The starting design was an antibody Fv set against the response regulatory domain of LuxQ, the autoinducer 2 sensor kinase/phosphatase of Vibrio parahaemolyticus serotype O3:K6. All structures and binding effects described here were predicted by computation, and none was measured.

Target sequence: KVLLVEDNHTNAFILKAFCTKYKMQVDWAKDGLEAMEFLKDHSYDLILMDNQLPHLGGIETTKEIRQNLKLGTPIYACTADTAQETSDAFMEAGANYVLLKPIKENALHEAFVDFK

Starting design: VH: EVQLQESGPSLVKPSQTLSLTCSVTGDLIIIGYWSWIRKFPGNKLEYMGYIYVKGRTEYHPSLKSRISITRDTSKNQYYLQLNSVTTEDTATYYCARGNLKYWGQGTSVTVSS VL: DIVLTQSPATLSVTPGDSVSLSCRASQSVYKFLHWYQQKSHESPRLLIKYATQSVSGIPSRFSGSGSGTDFTLSINSVETEDFGMYFCQQSEEFPYTFGGGTKLEIK

Computed backbone of the complex, before any changes:
Amino acid sequence: KVLLVEDNHTNAFILKAFCTKYKMQVDWAKDGLEAMEFLKDHSYDLILMDNQLPHLGGIETTKEIRQNLKLGTPIYACTADTAQETSDAFMEAGANYVLLKPIKENALHEAFVDFK
Amino acid sequence: EVQLQESGPSLVKPSQTLSLTCSVTGDLIIIGYWSWIRKFPGNKLEYMGYIYVKGRTEYHPSLKSRISITRDTSKNQYYLQLNSVTTEDTATYYCARGNLKYWGQGTSVTVSS
Amino acid sequence: DIVLTQSPATLSVTPGDSVSLSCRASQSVYKFLHWYQQKSHESPRLLIKYATQSVSGIPSRFSGSGSGTDFTLSINSVETEDFGMYFCQQSEEFPYTFGGGTKLEIK
């Protein structure tokens, strides 16, 4: 079961379609605050975390998940920013992997294979 | 079990400030977001705003000039202040956890001279 | 602001009837639409989340359908405890908004 944290409706539908193709069940949270509420109430095997989210951004949401919810659930960050500082910030916040946008099906498939 | 309970005055005079407290047990207000909602006579519900990480807030635009939501994490309480009230602020006020699964019992507030 | 229009305003039924309550949004809220019940002197109770998802502890006779702008709450075989107010609420866009409600009453 995957928690998709993505504020763009088109990206969310595309990513949900990819996950469904690999027989993964997806809940969609449109921002970091909604994601936190899902995680209070449900368990997930993987979190796909967009970087640019309204109110609570992806890096800050990742910190909240690790520090306050104290969850070890794998977090794959999704960012259009190629700067090493952004990737480093996600990893420092507790993400397990960083994927560059636009996310292509083969990159996501390889990440799911590694996830197992 | 998550429980929320509103407290505060039931009667406030026009032009004064309405102040309410929400006491939370079974969950920590430092996690997620926490809301105030009100129900007017006639069953109209209004989502007033919420407080979240590091005390940040989002307010309904029509209330933005006179609403304040704050918190005291050591008491696990968060607060509503509504300045310059009029009789049109007469309502039942609820606190609720952000996803509105858990609500307080509600407190009735009348604004009257 | 996204306006949610509920119809009918009042629905009179006999226990055992099956009913449908409508909520229409002024613009797409996708699946970010939730249903609540409020009985006299009680706080709202979440019945259906994200248009169609069941909530733990809610009787299975309650179900939700729809997406985008048109949503329905269905109650299969209404029981006497079901009479009261029903509200839809959208969480797509702040400020979040509620519908005006449908009163379900005994015929």
């Amino acid at each position: 079961k995957v928690l998709l944290v993505e504020d763009n409706h088109t990206n969310a539908f595309i990513l949900k379609a990819f996950c469904t193709k690999y027989k993964m069940q997806v809940d969609w949270a449109k921002d970091g605050l909604e994601a936190m509420e899902f995680l209070k109430d449900h368990s997930y095997d993987l979190i796909l975390m967009d970087n640019q989210l309204p109110h609570l951004g992806g890096i800050e949401t990742t910190k909240e998940i690790r520090q306050n919810l104290k969850l070890g659930t794998p977090i794959y960050a999704c960012t259009a920013d190629t700067a090493q500082e952004t990737s480093d910030a996600f990893m420092e916040a507790g993400a397990n992997y960083v994927l560059l946008k636009p996310i292509k099906e083969n990159a996501l498939h390889e990440a799911f294979v590694d996830f197992k | 079990e998550v429980q929320l309970q509103e407290s505060g005055p039931s009667l406030v005079k026009p032009s004064q400030t309405l102040s309410l407290t929400c006491s939370v047990t079974g969950d920590l207000i430092i996690i997620g977001y926490w809301s105030w909602i009100r129900k007017f006579p006639g069953n109209k519900l209004e989502y007033m705003g919420y407080i979240y990480v590091k005390g940040r807030t989002e307010y309904h635009p029509s209330l933005k000039s006179r609403i304040s939501i704050t918190r005291d994490t050591s008491k696990n309480q968060y607060y509503l202040q509504l300045n310059s009230v009029t009789t049109e602020d007469t309502a039942t006020y609820y606190c609720a956890r952000g996803n509105l699964k858990y609500w307080g019992q509600g407190t009735s507030v009348t604004v009257s001279s | 602001d996204i306006v949610l229009t509920q119809s009918p305003a009042t629905l009179s039924v006999t226990p055992g009837d099956s009913v449908s309550l409508s909520c229409r949004a002024s613009q797409s809220v996708y699946k970010f639409l939730h249903w609540y019940q409020q009985k006299s002197h009680e706080s709202p109770r979440l019945l259906i989340k994200y248009a169609t998802q069941s909530v733990s502890g809610i009787p299975s006779r309650f179900s939700g359908s729809g997406s985008g702008t048109d949503f329905t709450l269905s109650i299969n075989s209404v029981e006497t405890e079901d009479f009261g107010m029903y509200f839809c609420q959208q969480s797509e866009e702040f400020p979040y908004t509620f519908g005006g409600g449908t009163k379900l009453e005994i015929k």

Residues are numbered sequentially along each chain, without an antibody numbering scheme. The heavy chain covered target Leu33 and His55, reached Asn68 and Leu69, and formed salt bridges with Glu37, Lys40, Asp41 and Glu60. The light chain lay against target His9, Trp28, Lys30, Glu34, Phe38 and His42. Each step altered the parent, meaning the best design so far, and was judged against it.

## Step 1: Heavy-chain 27 and 50

Heavy-chain Asp27→Ser/Tyr50→Asn replaced a salt-bridge partner of target Lys40 and a ring resting on Leu33. The variant was far inferior by the score. It could not be placed reliably on the target, so neither substitution could be singled out.

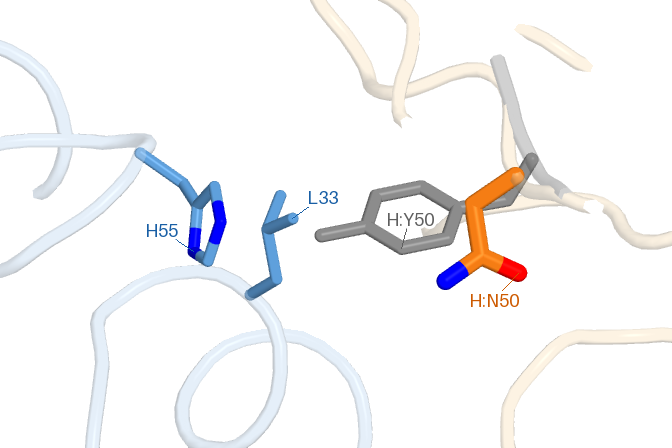
Heavy-chain Tyr50→Asn is overlaid on the parent's pose, with the old side chain gray, the new one orange, and target Leu33 and His55 blue. Only one of the repeated predictions is pictured each time, with dashes for its possible hydrogen bonds; the text goes by what most predictions agree on, which may be fewer bonds.

## Step 2: Heavy-chain 98 and 99

Before heavy-chain Gly98→Ala/Asn99→Lys, the glycine grazed target Glu37, while the asparagine lay against Glu37 and hydrogen-bonded to Asp41. By the score, the pair proved far inferior. No dependable pose emerged; lysine might have suited these acids, but the loop perhaps lacked room for larger residues.

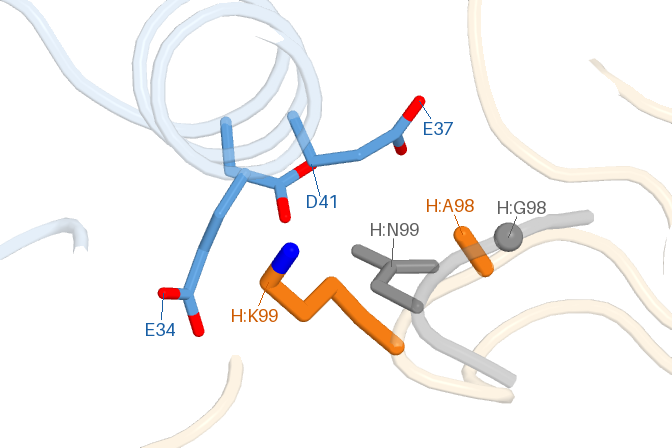
Heavy-chain Gly98→Ala/Asn99→Lys is shown with target Glu34, Glu37 and Asp41.

## Step 3: Light-chain 50

Light-chain Tyr50→Arg replaced a ring that touched target Glu34 and Phe38 and hydrogen-bonded to the former. The result was inferior by the score. Arginine kept the Phe38 contact, formed a salt bridge with Glu34 and bonded to the Trp28 backbone, but neither it nor light-chain Phe32 packed against Glu34. The new polar contacts apparently did not repay the lost packing.

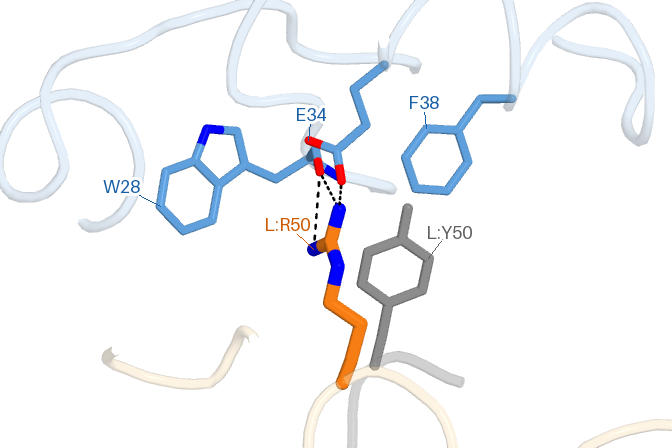
Light-chain Tyr50→Arg is shown with target Trp28, Glu34 and Phe38.

## Step 4: Heavy-chain 50

Heavy-chain Tyr50→Phe removed the hydroxyl from the ring on target Leu33. This variant was superior by the score and became the parent. Phenylalanine touched both Leu33 and His55, and light-chain Lys31 gained a hydrogen bond to the target Trp28 backbone. A less polar ring probably settled more easily beside the leucine.

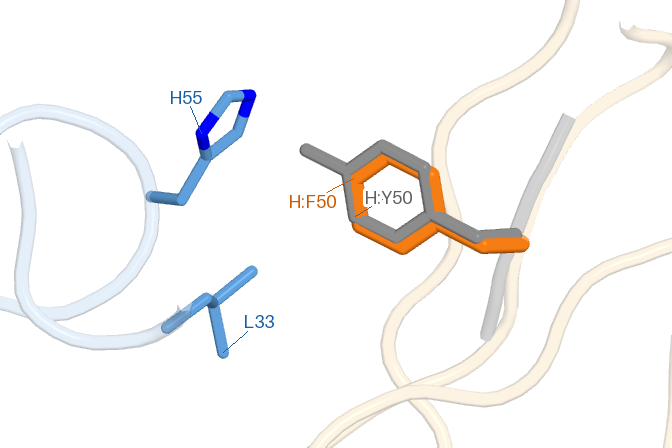
Heavy-chain Tyr50→Phe appears beside target Leu33 and His55.

## Step 5: Methionine at heavy-chain 31

Heavy-chain Ile31→Met altered a residue that nestled against target Lys40, Asn68 and Leu69, its backbone hydrogen-bonded to Lys40. The score rated it inferior. Methionine kept everything except the packing against Lys40, suggesting that a flexible, unbranched chain filled the site less well.

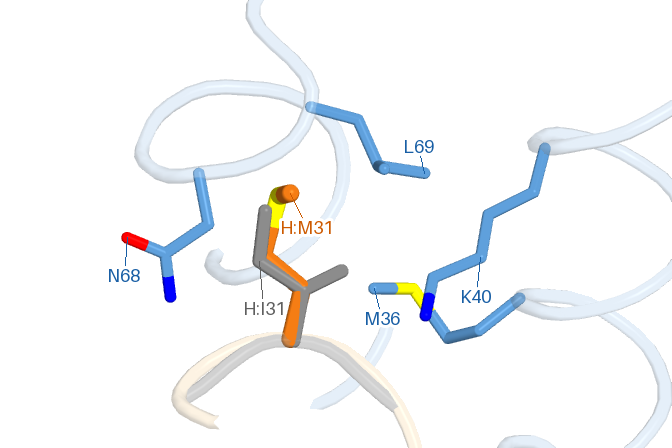
Heavy-chain Ile31→Met is shown with target Met36, Lys40, Asn68 and Leu69.

## Step 6: Threonine at heavy-chain 31

Heavy-chain Ile31→Thr put a polar residue where isoleucine met target Lys40, Asn68 and Leu69. It was about level by the score, and the parent was retained. Threonine exchanged packing against Lys40 for an additional hydrogen bond to it, and heavy-chain Asp27 now leaned on that lysine. Light-chain Phe32 and Lys49 lost their contacts with target Glu34 and His42, respectively, so gains and losses may have cancelled.

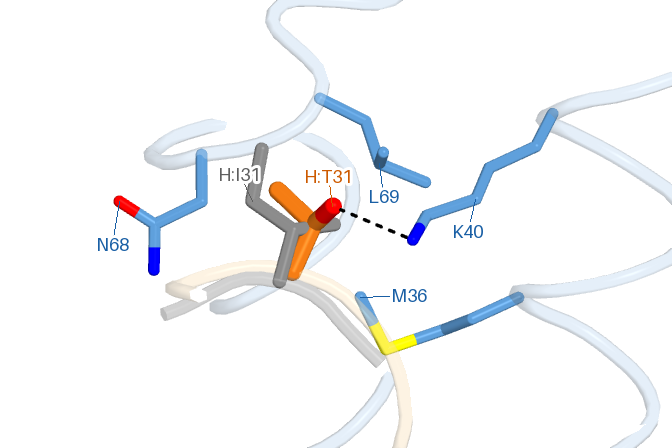
Heavy-chain Ile31→Thr appears among target Met36, Lys40, Asn68 and Leu69.

## Step 7: Heavy-chain 30 and 98, light-chain 32 and 50

Heavy-chain Ile30→Leu/Gly98→Asn accompanied light-chain Phe32→Leu/Tyr50→Val. The heavy-chain pair had only brushed target Glu64, Asn68 and Glu37, whereas the light-chain rings together covered Trp28, Lys30, Glu34 and Phe38. The combination was far inferior by the score and gave no trustworthy pose. Losing both rings was a plausible but unisolated cause.

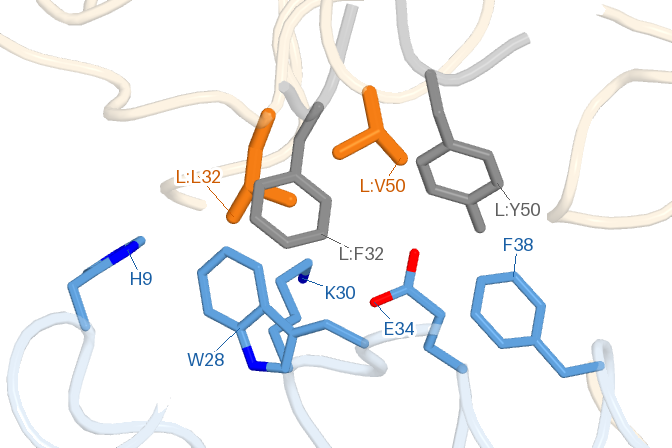
Light-chain Phe32→Leu/Tyr50→Val is shown with target His9, Trp28, Lys30, Glu34 and Phe38.

## Step 8: Tyrosine at heavy-chain 31

Heavy-chain Ile31→Tyr brought a ring to isoleucine's place against target Lys40, Asn68 and Leu69. By the score it was far inferior. Only the Asn68 contact survived, and even the backbone bond to Lys40 disappeared, although heavy-chain Asn99 gained a hydrogen bond to target Glu37. The ring was probably too bulky.

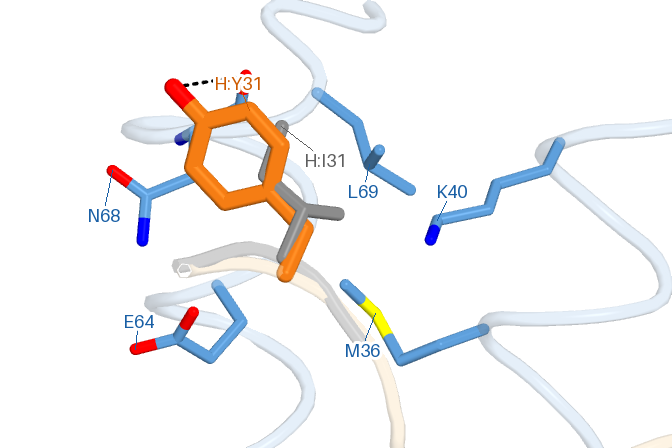
Heavy-chain Ile31→Tyr is shown with target Met36, Lys40, Glu64, Asn68 and Leu69.

## Step 9: Heavy-chain 27, light-chain 32, 50 and 91

Heavy-chain Asp27→Ala joined light-chain Phe32→Pro/Tyr50→Phe/Ser91→Gly. The aspartate had paired with target Lys40, the rings had covered the patch around Glu34, and the serine backbone had bonded to Lys30. The variant was far inferior by the score. Its placement was uncertain, leaving no contacts to explain the result, though proline may have distorted its loop.

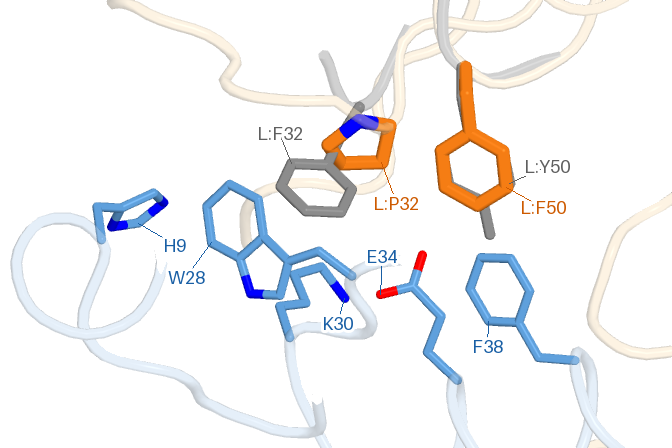
Light-chain Phe32→Pro/Tyr50→Phe is overlaid on the parent's pose near target His9, Trp28, Lys30, Glu34 and Phe38.

## Step 10: Heavy-chain 52

Heavy-chain Tyr52→Lys replaced a ring lying against target Leu33 and His55. This substitution was inferior by the score. Lysine still touched Leu33 but traded packing against His55 for a hydrogen bond to its backbone, and heavy-chain Glu58 also bonded to that histidine. The patch seemed to prefer a broad ring to added hydrogen bonds.

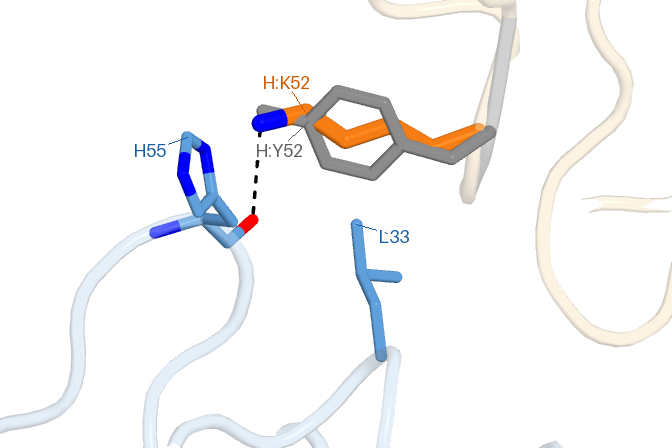
Heavy-chain Tyr52→Lys appears beside target Leu33 and His55.

## Step 11: Heavy-chain 56 and 97

Heavy-chain Arg56→Tyr/Arg97→Trp exchanged two arginines, the first paired with target Glu60 and the second with Glu37 and Asp41. The score rated the variant far inferior, and its pose was unresolved. Removing positive charge opposite these acids was the likely reason.

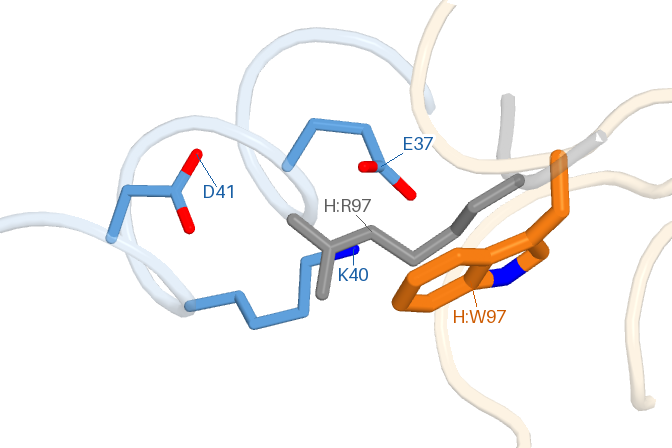
Heavy-chain Arg97→Trp is shown with target Glu37, Lys40 and Asp41.

## Step 12: Light-chain 30

Light-chain Tyr30→Phe took the hydroxyl from a ring touching target His9. The design was roughly equivalent by the score and was not carried forward. The His9 contact persisted, suggesting that the hydroxyl contributed little.

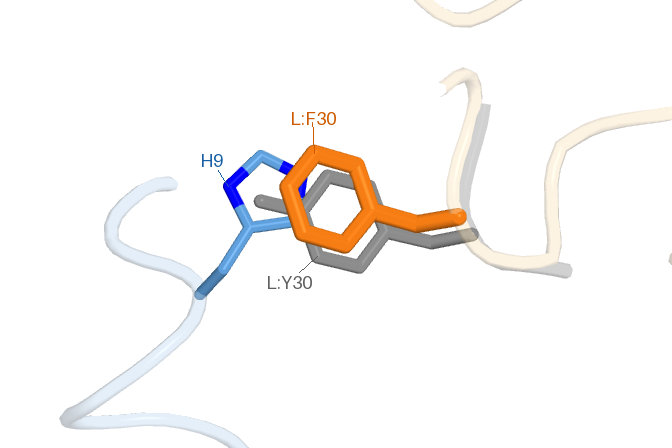
Light-chain Tyr30→Phe appears beside target His9.

## Step 13: Heavy-chain 33, light-chain 32

Heavy-chain Tyr33→Phe altered a ring on target Leu33 and Glu37, while light-chain Phe32→Arg replaced one on Trp28, Lys30 and Glu34. Superior by the score, this variant became the parent.

Both new residues kept those contacts, and arginine added a salt bridge to Glu34 and a hydrogen bond to the Trp28 backbone. Light-chain Lys31 released target Trp28, and light-chain Ser91 lost its bond to target Lys30. Adding charge pairing without surrendering packing may explain the gain, although neither substitution was tested alone.

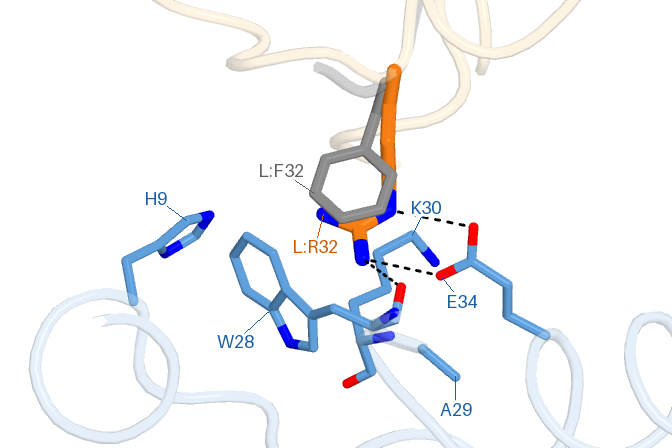
Light-chain Phe32→Arg is shown with target His9, Trp28, Ala29, Lys30 and Glu34.

## Step 14: Heavy-chain 31, 54, 56 and 99

Heavy-chain Ile31→Tyr/Lys54→Arg/Arg56→Phe/Asn99→His changed the isoleucine beside target Lys40, two partners of Glu60, and the asparagine bonded to Asp41. The set was far inferior by the score.

Tyrosine touched only Asn68, arginine preserved a Glu60 bridge, and phenylalanine made no lasting contact. Histidine lay against Glu37 and Phe38 without bonding to Asp41, which also lost its bridge to heavy-chain Arg97. The tyrosine, already costly alone, probably accounted for part of the decline.

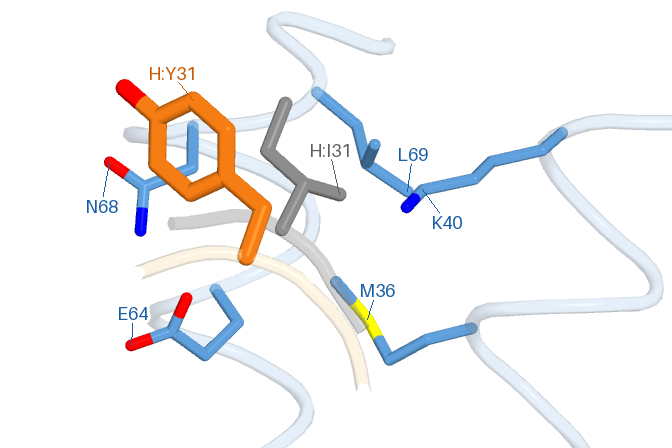
Heavy-chain Ile31→Tyr appears among target Met36, Lys40, Glu64, Asn68 and Leu69.

## Step 15: Heavy-chain 32 and 52, light-chain 30 and 50

Heavy-chain Gly32→Asp/Tyr52→Leu came with light-chain Tyr30→Asn/Tyr50→Asn. The glycine had skimmed target Met36, Glu37 and Lys40, and the tyrosines together had covered Leu33, His55, His9, Glu34 and Phe38. By the score the result was far inferior, and no reliable pose was found. Lost rings or a new acid near Glu37 could have contributed.

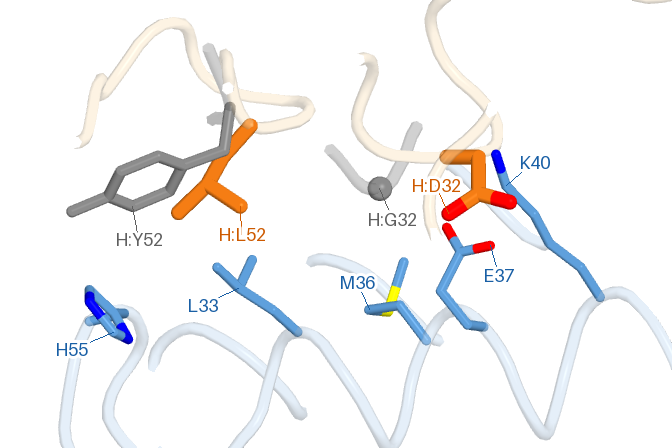
Heavy-chain Gly32→Asp/Tyr52→Leu is overlaid on the parent's pose near target Leu33, Met36, Glu37, Lys40 and His55.

## Step 16: Heavy-chain 33, light-chain 31, 55 and 96

Heavy-chain Phe33→Tyr restored the original ring on target Leu33 and Glu37, alongside light-chain Lys31→Glu/Val55→Leu/Tyr96→Asp. Of those light-chain residues, only Tyr96 had held a steady contact, a hydrogen bond to target Lys30. The combination was superior by the score and became the parent.

The restored tyrosine kept the same contacts, light-chain Glu31 settled against target Trp28, and light-chain Leu55 and Asp96 made no persistent contact. Heavy-chain Lys101 gained a salt bridge to target Asp41. The new contacts may have helped, but no single substitution could be credited.

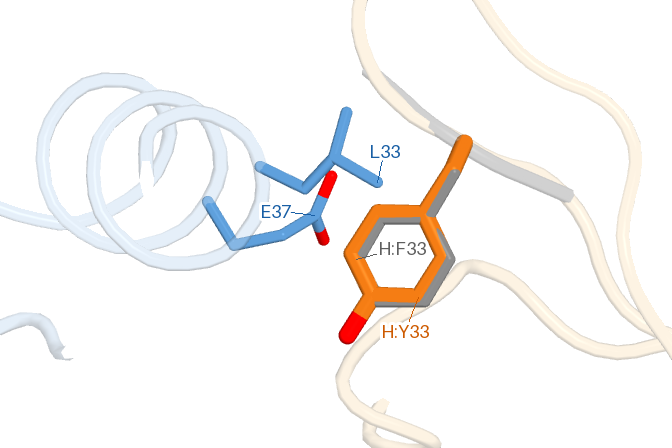
Heavy-chain Phe33→Tyr appears beside target Leu33 and Glu37.

## Step 17: Heavy-chain 97

Heavy-chain Arg97→Tyr replaced a residue that bridged target Glu37 and Asp41 while touching the similarly charged Lys40. It proved far inferior by the score. Tyrosine packed against and hydrogen-bonded to Glu37 and Lys40, but the salt bridges vanished. Also lost were the heavy-chain Asn99 backbone bond to target Glu37, the heavy-chain Lys101 bridge to Asp41, and the light-chain Lys49 bond to His42. Pairing with the acids apparently mattered more than relieving repulsion from Lys40.

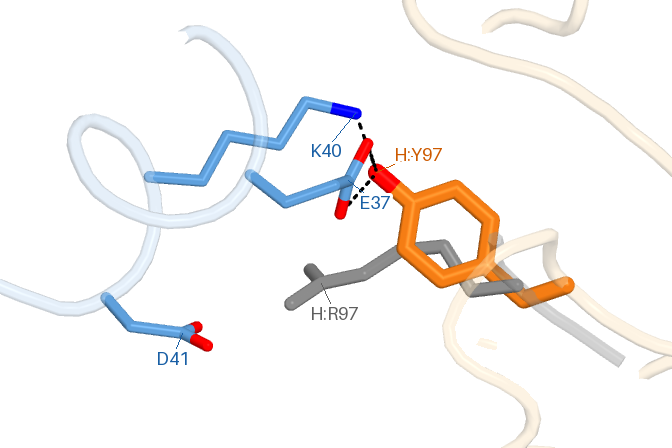
Heavy-chain Arg97→Tyr is shown with target Glu37, Lys40 and Asp41.

## The resulting design

The best design came from step 16 and was far superior to the start by the score. It carried heavy-chain Tyr50→Phe and light-chain Lys31→Glu/Phe32→Arg/Val55→Leu/Tyr96→Asp, and its interface was predicted with confidence.

Final design: VH: EVQLQESGPSLVKPSQTLSLTCSVTGDLIIIGYWSWIRKFPGNKLEYMGFIYVKGRTEYHPSLKSRISITRDTSKNQYYLQLNSVTTEDTATYYCARGNLKYWGQGTSVTVSS VL: DIVLTQSPATLSVTPGDSVSLSCRASQSVYERLHWYQQKSHESPRLLIKYATQSLSGIPSRFSGSGSGTDFTLSINSVETEDFGMYFCQQSEEFPDTFGGGTKLEIK

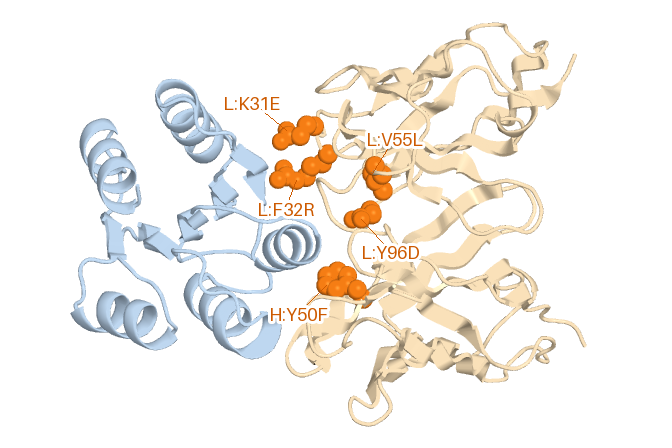
The whole final complex shows the target in pale blue, the binder in pale orange, and side chains that differ from the start as orange spheres.

Against this target, the predictions favored positive side chains facing the acids. The clearest case was heavy-chain Arg97 at target Glu37 and Asp41. Less direct evidence supported heavy-chain Asn99 and Lys101 at Asp41, heavy-chain Lys54 and Arg56 at Glu60, and light-chain Arg32 at Glu34. Around target Leu33 and His55 they favored rings at heavy-chain 33, 50 and 52, with phenylalanine preferred at 50. Light-chain 50 was best left as tyrosine, light-chain 30 accepted tyrosine or phenylalanine, and heavy-chain 31 suited a compact, branched residue such as isoleucine or threonine.

The predictions disfavored long or bulky residues at heavy-chain 31, aromatic replacements for heavy-chain Arg97, and polar contacts bought at the cost of ring packing at heavy-chain 52 or light-chain 50.